Biochemist: This site on a bacterial KaiB domain-containing protein poses a mixed chemical problem. A helix displays greasy side chains among charged ones, and beside it runs a strand with backbone groups available for hydrogen bonding. How does a nanobody cover the nonpolar surface without stranding the polar groups?

The target sequence is: MNEPSSTTGFEAALRDRAQQAYVLRLYVVGLTPASQRAIMRLREICEQHLAGRYQLEVIDIHLQPELAAEADIIATPTLLRLLPEPVVRIVGDLADNHRVLVGLDLRPDE

The starting nanobody is: QVQLVESGGGVVQPGRSLRLSCAASGSIFGPLLMGWYRQAPGKQRELVASINIDDGSTNYADSVKGRFTISRDNSKNTMYLQMNSLKPEDTAVYYCYAFALRKGSPGGLLLGDYWGQGTQVTVSS

The predicted pose of the binder on its target:
């Protein structure tokens, strides 16, 4: 069922939400097949729920170990949501679509 | 700068075959998925076939299953689309596509799309 709305206040709220940027970082160890699957899964989630309003950066700890230390990354894969605040960390298996959606404060029914 | 270059298009009769090739003029950093899209006149661009880099699995549009085969030569960074039993409705511009990680300005890796310029395939009597 479509959820159309024509109220001015409701439309303004939708535009504000649609302009809210998500800034995400995914920390991995090498671009292994497992890392590639995690990146593709995360892209699918972001395109489904955040199309046009997210930036996803991938940090390969082997290439840039100082960035992992600065962010206190102790396990991989780790997904950080830097924006919107508060910062959220999702550690471990990102193949669980539900864990990622909950951690990003996203719901399929929105 | 990476450019994808297609070749192998042309005009053929129904029932014949063509093989498209896609070569990268540079190295694609961190490829995740490669594939072929097509766009017929007045239509939106649609996925034809894709191959996942992590496990080599493939995906095909229903309209081409059993007739088209995507493959990749890892040693030459070249992708192919074998098109058998061509039909007039396969007439379109075919685009090579790659989805990959690329270096971003502040040093992390970003998602990037690469598109070729397209090659015309025309199937008519």
């Amino acid at each position: 069922m479509n959820e159309p709305s024509s109220t001015t206040g409701f439309e303004a709220a939708l535009r504000d939400r649609a302009q809210q940027a998500y800034v995400l970082r995914l920390y991995v160890v090498g671009l292994t097949p497992a890392s590639q699957r995690a990146i593709m899964r995360l892209r699918e989630i972001c395109e489904q729920h955040l199309a046009g309003r997210y930036q996803l950066e991938v940090i390969d700890i082997h290439l840039q170990p100082e960035l992992a230390a600065e962010a206190d990354i102790i396990a991989t894969p780790t997904l950080l949501r830097l924006l919107p605040e508060p910062v959220v960390r999702i550690v471990g298996d990102l193949a669980d679509n539900h864990r990622v959606l909950v951690g990003l404060d996203l719901r399929p029914d929105e | 700068q990476v450019q994808l270059v297609e070749s192998g298009g042309g005009v053929v009769q129904p029932g014949r075959s063509l093989r498209l090739s896609c070569a990268a003029s540079g190295s694609i950093f961190g490829p995740l998925l490669m594939g072929w899209y097509r766009q017929a006149p007045g239509k939106q661009r649609e996925l034809v076939a894709s191959i996942n880099i992590d496990d080599g699995s493939t995906n095909y549009a229903d309209s081409v299953k059993g007739r088209f085969t995507i493959s990749r030569d890892n040693s030459k960074n070249t992708m192919y689309l074998q098109m058998n039993s061509l039909k007039p409705e396969d007439t379109a511009v075919y685009y090579c596509y790659a989805f990959a990680l690329r270096k971003g300005s502040p040093g992390g890796l970003l998602l990037g799309d690469y598109w070729g310029q397209g090659t015309q395939v025309t199937v008519s009597s």

Structural biologist: Every structure and binding effect we discuss is computed, not measured. Numbering runs sequentially along each chain, without an antibody scheme. The binder's CDR1 and CDR2 loops face the helix carrying target Q36, R37, M40 and R43, while CDR3 reaches from that helix to the strand at target L56 through V58. Each variant is compared with the parent, the best design so far.

Biochemist: Start with L32Y+I53L. What do the original residues touch?

Structural biologist: Binder L32, in CDR1, rests against target Q36 and M40, and I53, in CDR2, only grazes Q36. Predicted affinity decreases. The variant has no reliable binding pose, so I cannot describe new contacts. Tyrosine may fit poorly against the helix, but I53L could also contribute.

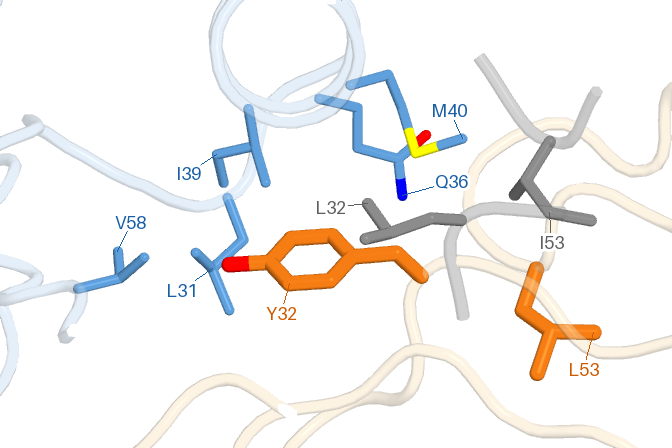
L32Y+I53L near target Q36, I39 and M40, with old side chains in gray, new ones in orange and target residues in blue. The close-ups each come from a single predicted structure, whose polar contacts are dashed; the text goes by what most predictions agree on, which may be fewer bonds.

Biochemist: What about L32E+L101K?

Structural biologist: This replaces the same CDR1 leucine along with L101 in CDR3, which lies against target L31 and V58. There is a large decrease in predicted affinity, again without a dependable pose. Both changes bring charge to largely nonpolar surface, where shedding water is probably costly.

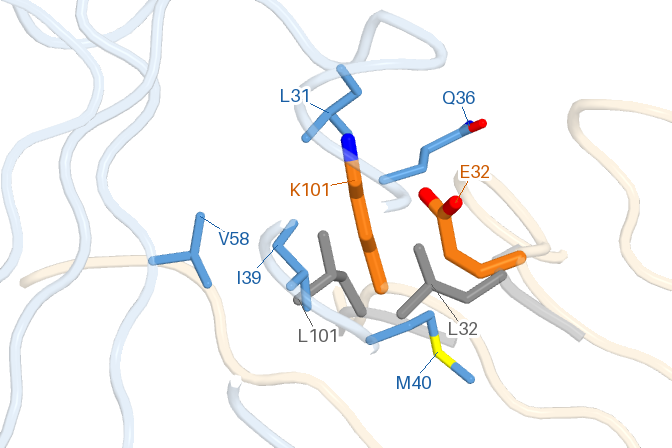
L32E+L101K laid onto the parent's pose, near target L31, Q36, M40 and V58.

Biochemist: And Y97Q+L111W, both in CDR3?

Structural biologist: Binder Y97 brushes target R43, and L111 sits against target L56. Predicted affinity decreases here, and the binder's placement is uncertain. Tryptophan might be too bulky beside the strand, though the loss of the tyrosine may matter too.

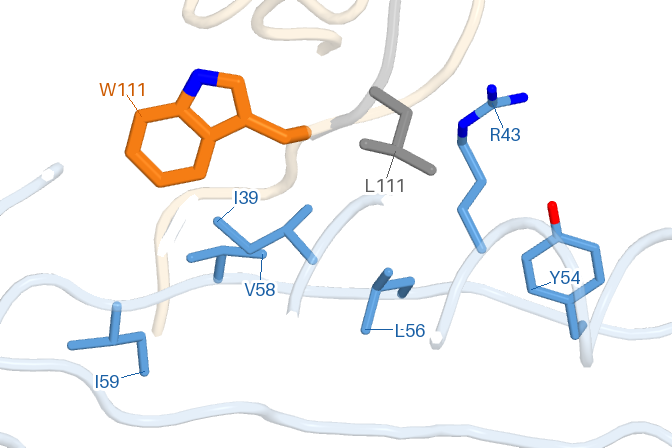
L111W with target R43, Y54, L56 and V58.

Biochemist: How does L101I+L109F fare?

Structural biologist: Binder L101 covers target L31 and V58. L109, also in CDR3, leans on V58 and forms a backbone hydrogen bond with it. Predicted affinity decreases sharply, and no convincing pose emerges. Both replacements are hydrophobic, so I suspect shape: isoleucine branches closer to the backbone, and phenylalanine adds a rigid ring.

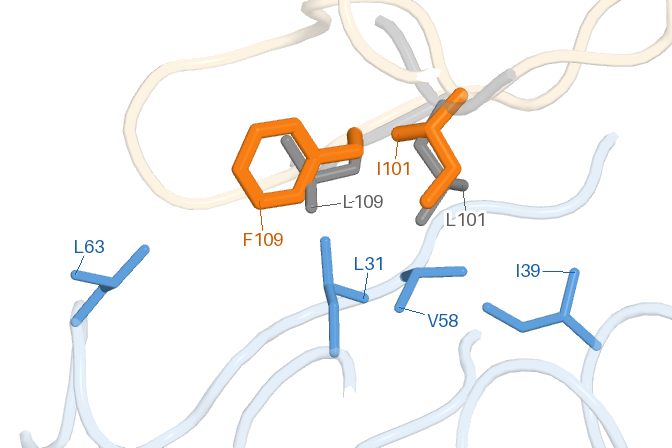
L101I+L109F near target L31, I39, V58 and L63.

Biochemist: What happens with D54E+L111A?

Structural biologist: Binder D54, in CDR2, touches target P33 and Q36 and forms a salt bridge with R37, while L111 contacts L56. Predicted affinity increases greatly, and this becomes the parent. E54 keeps the aspartate's partners. A111 still touches L56 and now hydrogen-bonds to it, backbone to backbone. Elsewhere, L101 leaves V58, binder G107 and G108 lose hydrogen bonds to target Q64 and E57, and binder D113 approaches the like-charged target E47. The smaller alanine may let CDR3 settle against the strand, although glutamate's longer reach could share the credit.

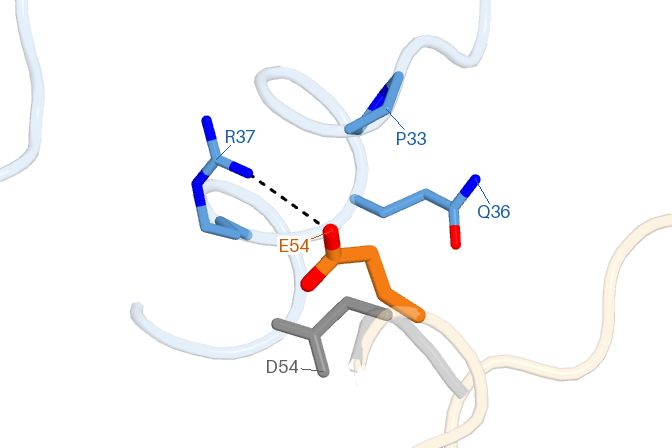
D54E with target P33, Q36 and R37, the old binder laid onto the new pose.

Biochemist: On that parent, what does G30L+P106R do?

Structural biologist: Binder G30, in CDR1, has no stable contact, and P106, in CDR3, skims target L67. The pair increases predicted affinity, so both changes are carried forward. L30 lightly touches target L31, R106 lightly touches Q64, and binder L109 gains packing against L31. Better coverage of that leucine may help, but such light contacts explain little.

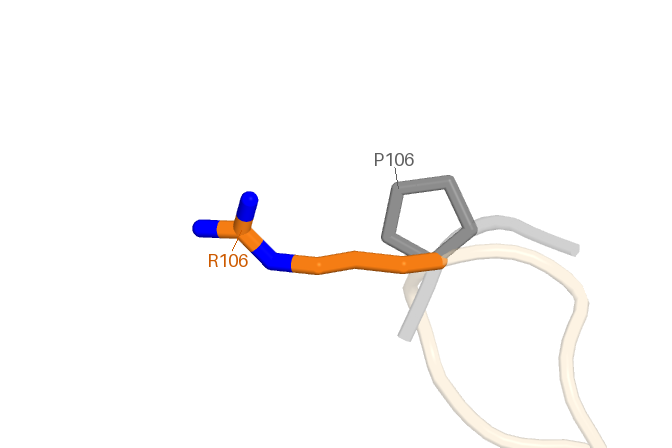
P106R, with no target residue close enough to be drawn.

Biochemist: Suppose we take E54K+R106Y.

Structural biologist: Binder E54 pairs with target R37 and touches P33 and Q36, while R106 just reaches Q64. The result is a decrease in predicted affinity. K54 retains only P33. Y106 lies against target R25 and E57, and the hydrogen bonds from G107 and G108 return. Those gains plausibly fail to offset replacing a salt bridge with a positive charge near R37.

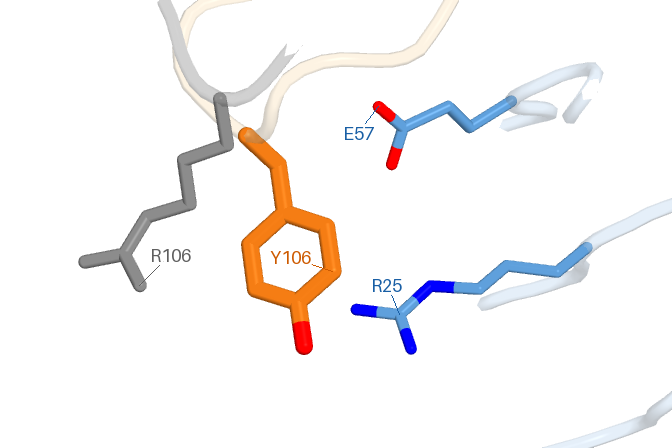
R106Y with target R25 and E57.

Biochemist: What about L33D+L101V?

Structural biologist: Binder L33, in CDR1, rests on target M40, and L101 on target L31. Predicted affinity decreases steeply. D33 keeps M40, and both it and binder D113 form salt bridges with R43. However, V101 only grazes L31 and I39, and E54 shifts from P33 and Q36 toward R37. Valine may be too short for this nonpolar patch, and the new ion pairs evidently do not rescue the variant.

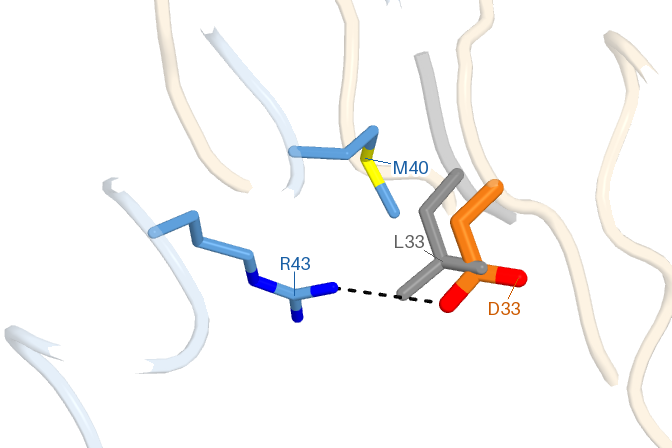
L33D with target M40 and R43.

Biochemist: And L32I+G107S?

Structural biologist: In this parent, L32 fits against target Q36, I39 and M40, and G107 has a glancing contact with Q64. Predicted affinity decreases. S107 packs against Q64, but I32 misses I39. Binder F99 also loses M40, and L109 loses target L31. Moving the side chain's branch point may loosen the hydrophobic cluster, though serine could also disturb the loop.

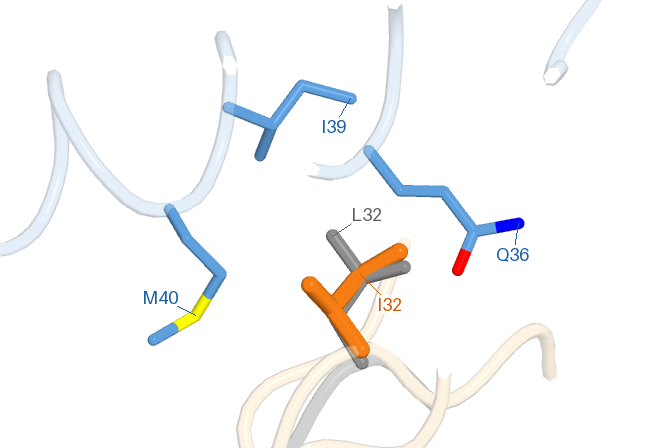
L32I with target Q36, I39 and M40.

Biochemist: How about L32W+G108A?

Structural biologist: L32 has those same helix contacts, and binder G108 hovers by target E57, V58, I59 and Q64. A large decrease in predicted affinity follows, with no trustworthy pose. Every variant replacing L32 has fared worse, which suggests a space suited to leucine, although each carries a second change.

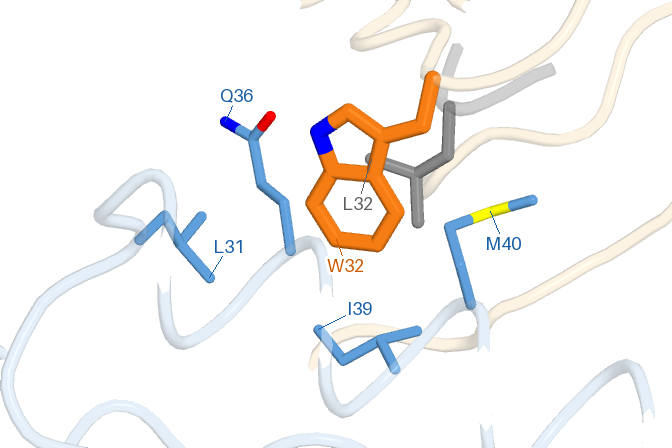
L32W near target L31, Q36, I39 and M40.

Biochemist: What does L33I+Y97I give?

Structural biologist: Binder L33 contacts target M40, and Y97 in this parent hydrogen-bonds to R43. Predicted affinity decreases. I33 stays on M40, but I97 has no lasting contact. Binder N52 gains M40 and D113 pairs with R43, while F99 loses M40 and E54 loses its salt bridge to R37. The missing tyrosine bond and the rearrangement along the helix are both plausible causes.

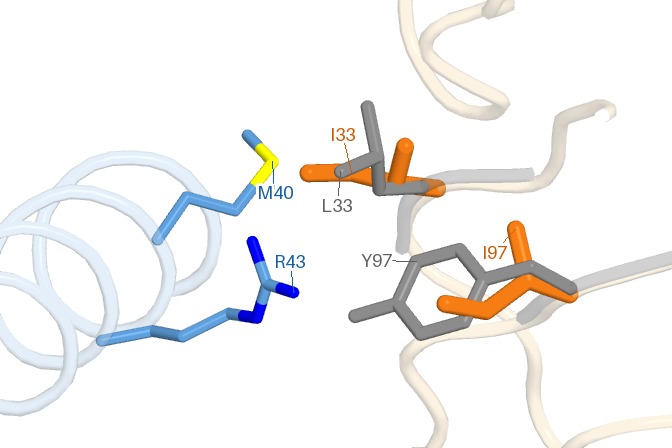
L33I+Y97I with target M40 and R43.

Biochemist: Consider I53V+L110R.

Structural biologist: Binder I53 now has no consistent target contact, and L110, in CDR3, lies against target E57. Predicted affinity is essentially unchanged, so the parent stays. V53 remains away from the target, and R110 brushes Q55 and L56 without pairing with E57. Position 110 seems exposed enough to accept a charge.

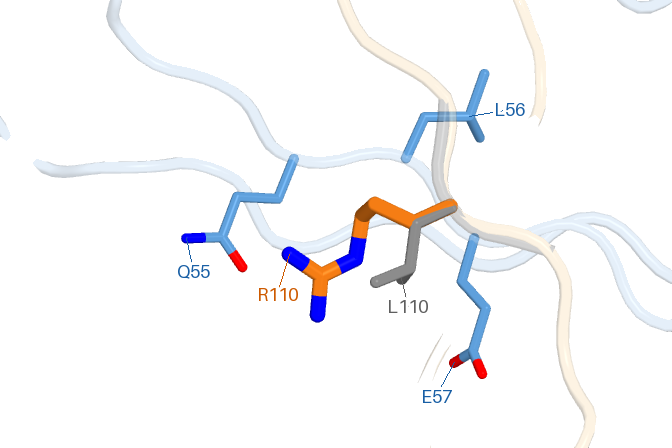
L110R with target Q55, L56 and E57.

Biochemist: What about prolines, with L33P+L110P?

Structural biologist: These leucines contact target M40 and E57, respectively. With both replaced, predicted affinity decreases. P33 of the binder still meets M40, while P110 only skims L56 and E57. Binder F29, L30 and L101 gain packing on target L31, Q36 and V58, respectively, but the salt bridge from E54 to R37 disappears. Proline restricts the backbone and lacks an amide hydrogen, so either loop may be distorted.

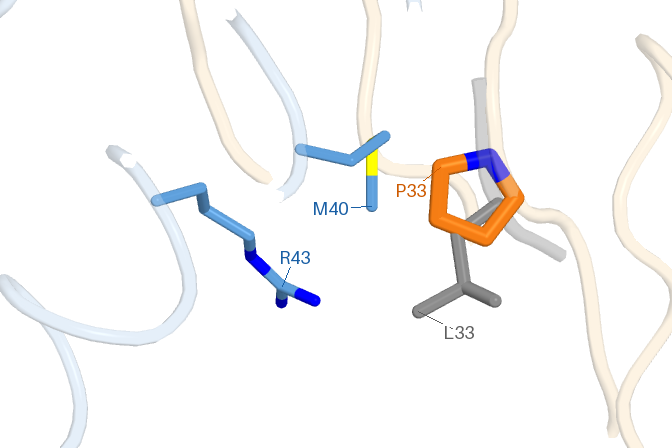
L33P with target M40 and R43.

Biochemist: And F99W+D113F, in CDR3?

Structural biologist: Binder F99 spans target I39, M40 and R43, and D113 sits near the negative E47. Predicted affinity holds about level, and neither change is kept. W99 retains those contacts, adds L56 and hydrogen-bonds to target Y54. F113 packs against E47, removing the like-charge pairing. Meanwhile Y97 loses its bond to R43 and L101 loses target L31, so gains and losses may cancel.

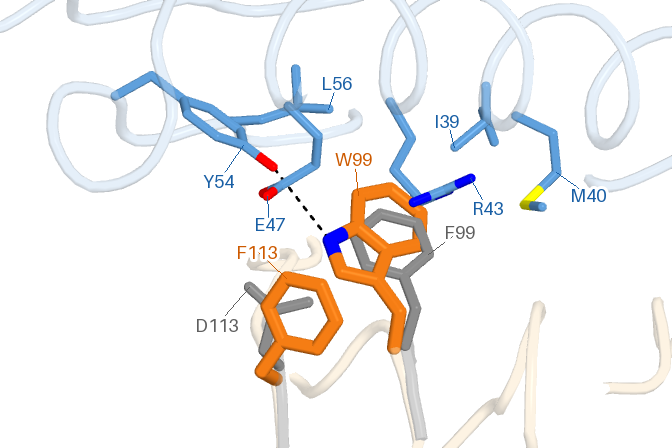
F99W+D113F with target I39, M40, R43, E47, Y54 and L56.

Biochemist: How does A100L+G108I turn out?

Structural biologist: Both lie in CDR3, where A100 makes no regular target contact and G108 only skirts the strand and Q64. Predicted affinity increases, making this the new parent. L100 still has no steady partner, but I108 packs against target E57, I59 and L67. Binder F29 gains target L31 and L63, and L30 gains Q36, while L109 gives up L31. Isoleucine probably covers nonpolar surface that glycine leaves open, though L100 could help by shaping the loop.

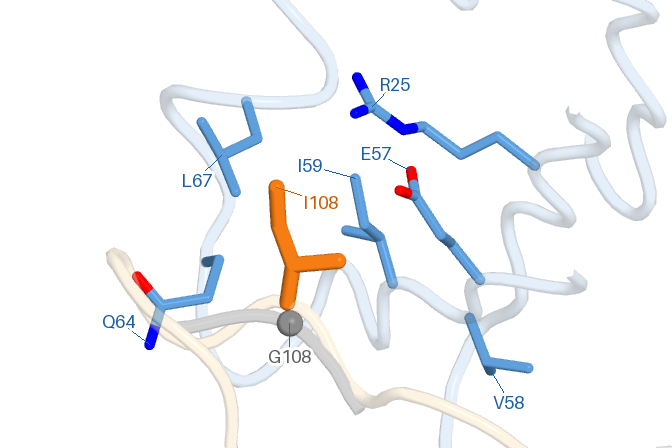
G108I with target E57, V58, I59, Q64 and L67.

Biochemist: From there, what does F29Y+I53V do?

Structural biologist: Binder F29, in CDR1, lies against target L31 and L63, while I53 stays clear of the target. There is no appreciable change in predicted affinity, and the parent stands. Y29 keeps L31 but loses L63, and V53 has no steady contact. Either aromatic ring seems acceptable at this edge.

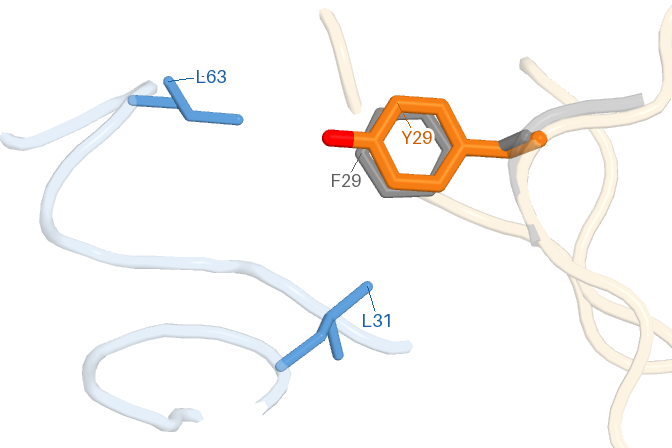
F29Y with target L31 and L63.

Biochemist: What about I108W+L109F?

Structural biologist: Binder I108 covers target E57, I59 and L67, and L109 meets V58 through both side chain and backbone. Predicted affinity decreases by a wide margin. W108 trades L67 for R25. F109 keeps its V58 contacts and adds L31, and the R106 backbone bonds to Q64. However, F29 loses L63 and L110 loses E57. Adjacent large rings may crowd the loop. L109F appears in both this and an earlier steep decline, so it is suspect, though never tested alone.

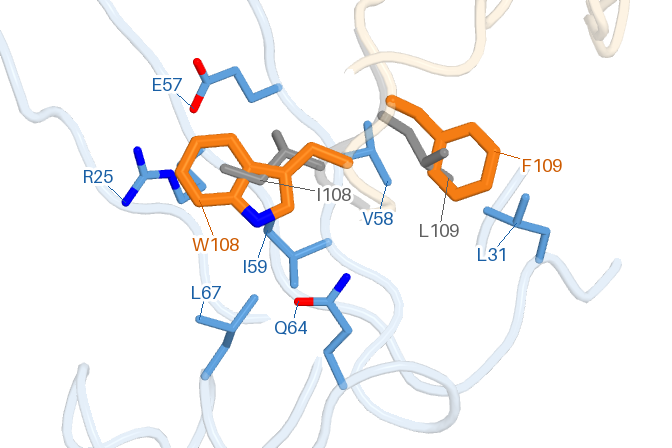
I108W+L109F with target R25, L31, E57, V58, I59 and L67.

Biochemist: And L33E+L110Q?

Structural biologist: The parent's leucines rest on target M40 and E57. Predicted affinity stays about the same, so these changes are not adopted. E33 keeps M40 and forms a salt bridge with R43, while Q110 packs against E57 and hydrogen-bonds to it. The new bonds may merely repay the cost of shedding water. Tolerance of an acid here also points toward L101V as the problem in L33D+L101V, although aspartate is shorter than glutamate.

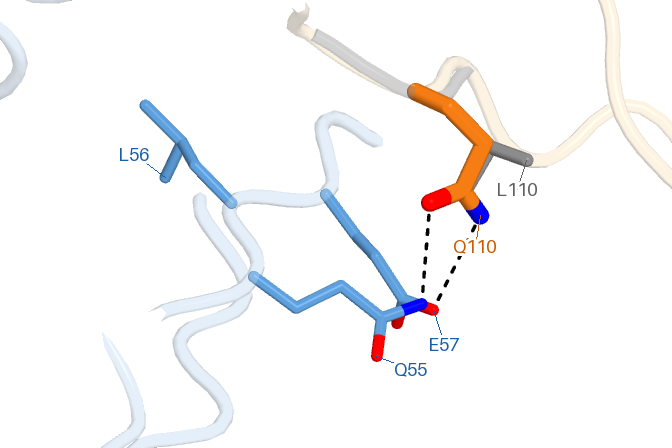
L110Q with target Q55, L56 and E57.

Biochemist: What happens with F29Y+L101K?

Structural biologist: Binder F29 contacts target L31 and L63, and L101 also contacts L31. The decrease in predicted affinity is large, and the pose cannot be assigned with confidence. Because this parent tolerates F29Y alongside I53V, lysine is the likely cause, presumably by forcing a charge into the hydrophobic patch.

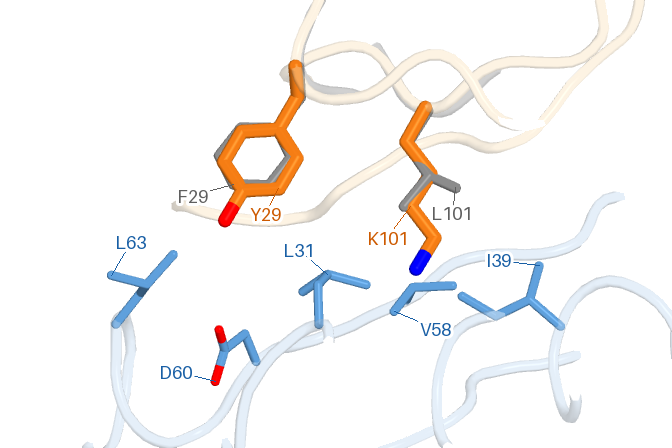
F29Y+L101K laid onto the parent's pose, near target L31, I39, V58 and L63.

Biochemist: Which design is best overall?

Structural biologist: The one carrying G30L+D54E+A100L+P106R+G108I+L111A. Its predicted affinity increases greatly over the start, and its modelled interface is confident. In that model, binder R106 also forms a salt bridge with target E70, and D113 forms one with R43 while remaining near E47.

Its sequence is: QVQLVESGGGVVQPGRSLRLSCAASGSIFLPLLMGWYRQAPGKQRELVASINIEDGSTNYADSVKGRFTISRDNSKNTMYLQMNSLKPEDTAVYYCYAFLLRKGSRGILLAGDYWGQGTQVTVSS

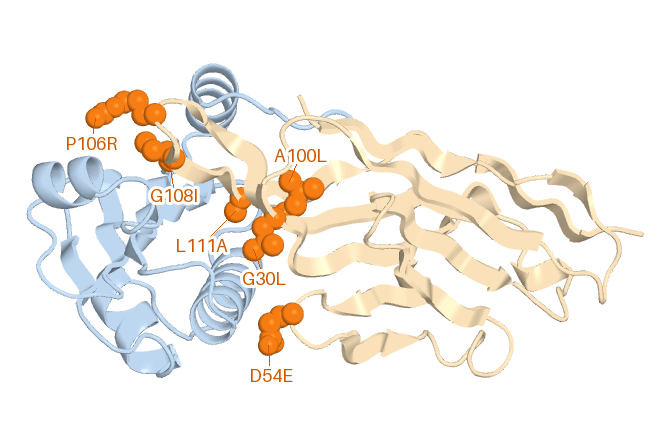
The whole final complex, with the target in pale blue, the binder in pale orange and side chains that differ from the start as orange spheres.

Biochemist: So what does this target want from a binder?

Structural biologist: The predictions favor closely fitted hydrophobic side chains, bearing in mind that the changes all come in pairs. Binder positions 32 and 101 favor leucine, against the target helix and L31, with an aromatic ring at 99 over I39, M40 and R43. F29 and L30 extend the coverage of target L31. Along the strand, the favored arrangement is isoleucine at 108, leucine at 109 and a small alanine at 111, with backbone hydrogen bonds to target V58 and L56. Around this core, the predictions favor glutamate at 54 facing R37 and tyrosine at 97 facing R43.

Positions 33 and 110 accept some polar side chains, without a predicted gain. The changes to avoid are charge or altered shape at 32 and 101, large rings at 108, 109 and 111, a positive charge at 54, and prolines at 33 and 110 together. Added salt bridges do not appear to make up for poorer packing in the core.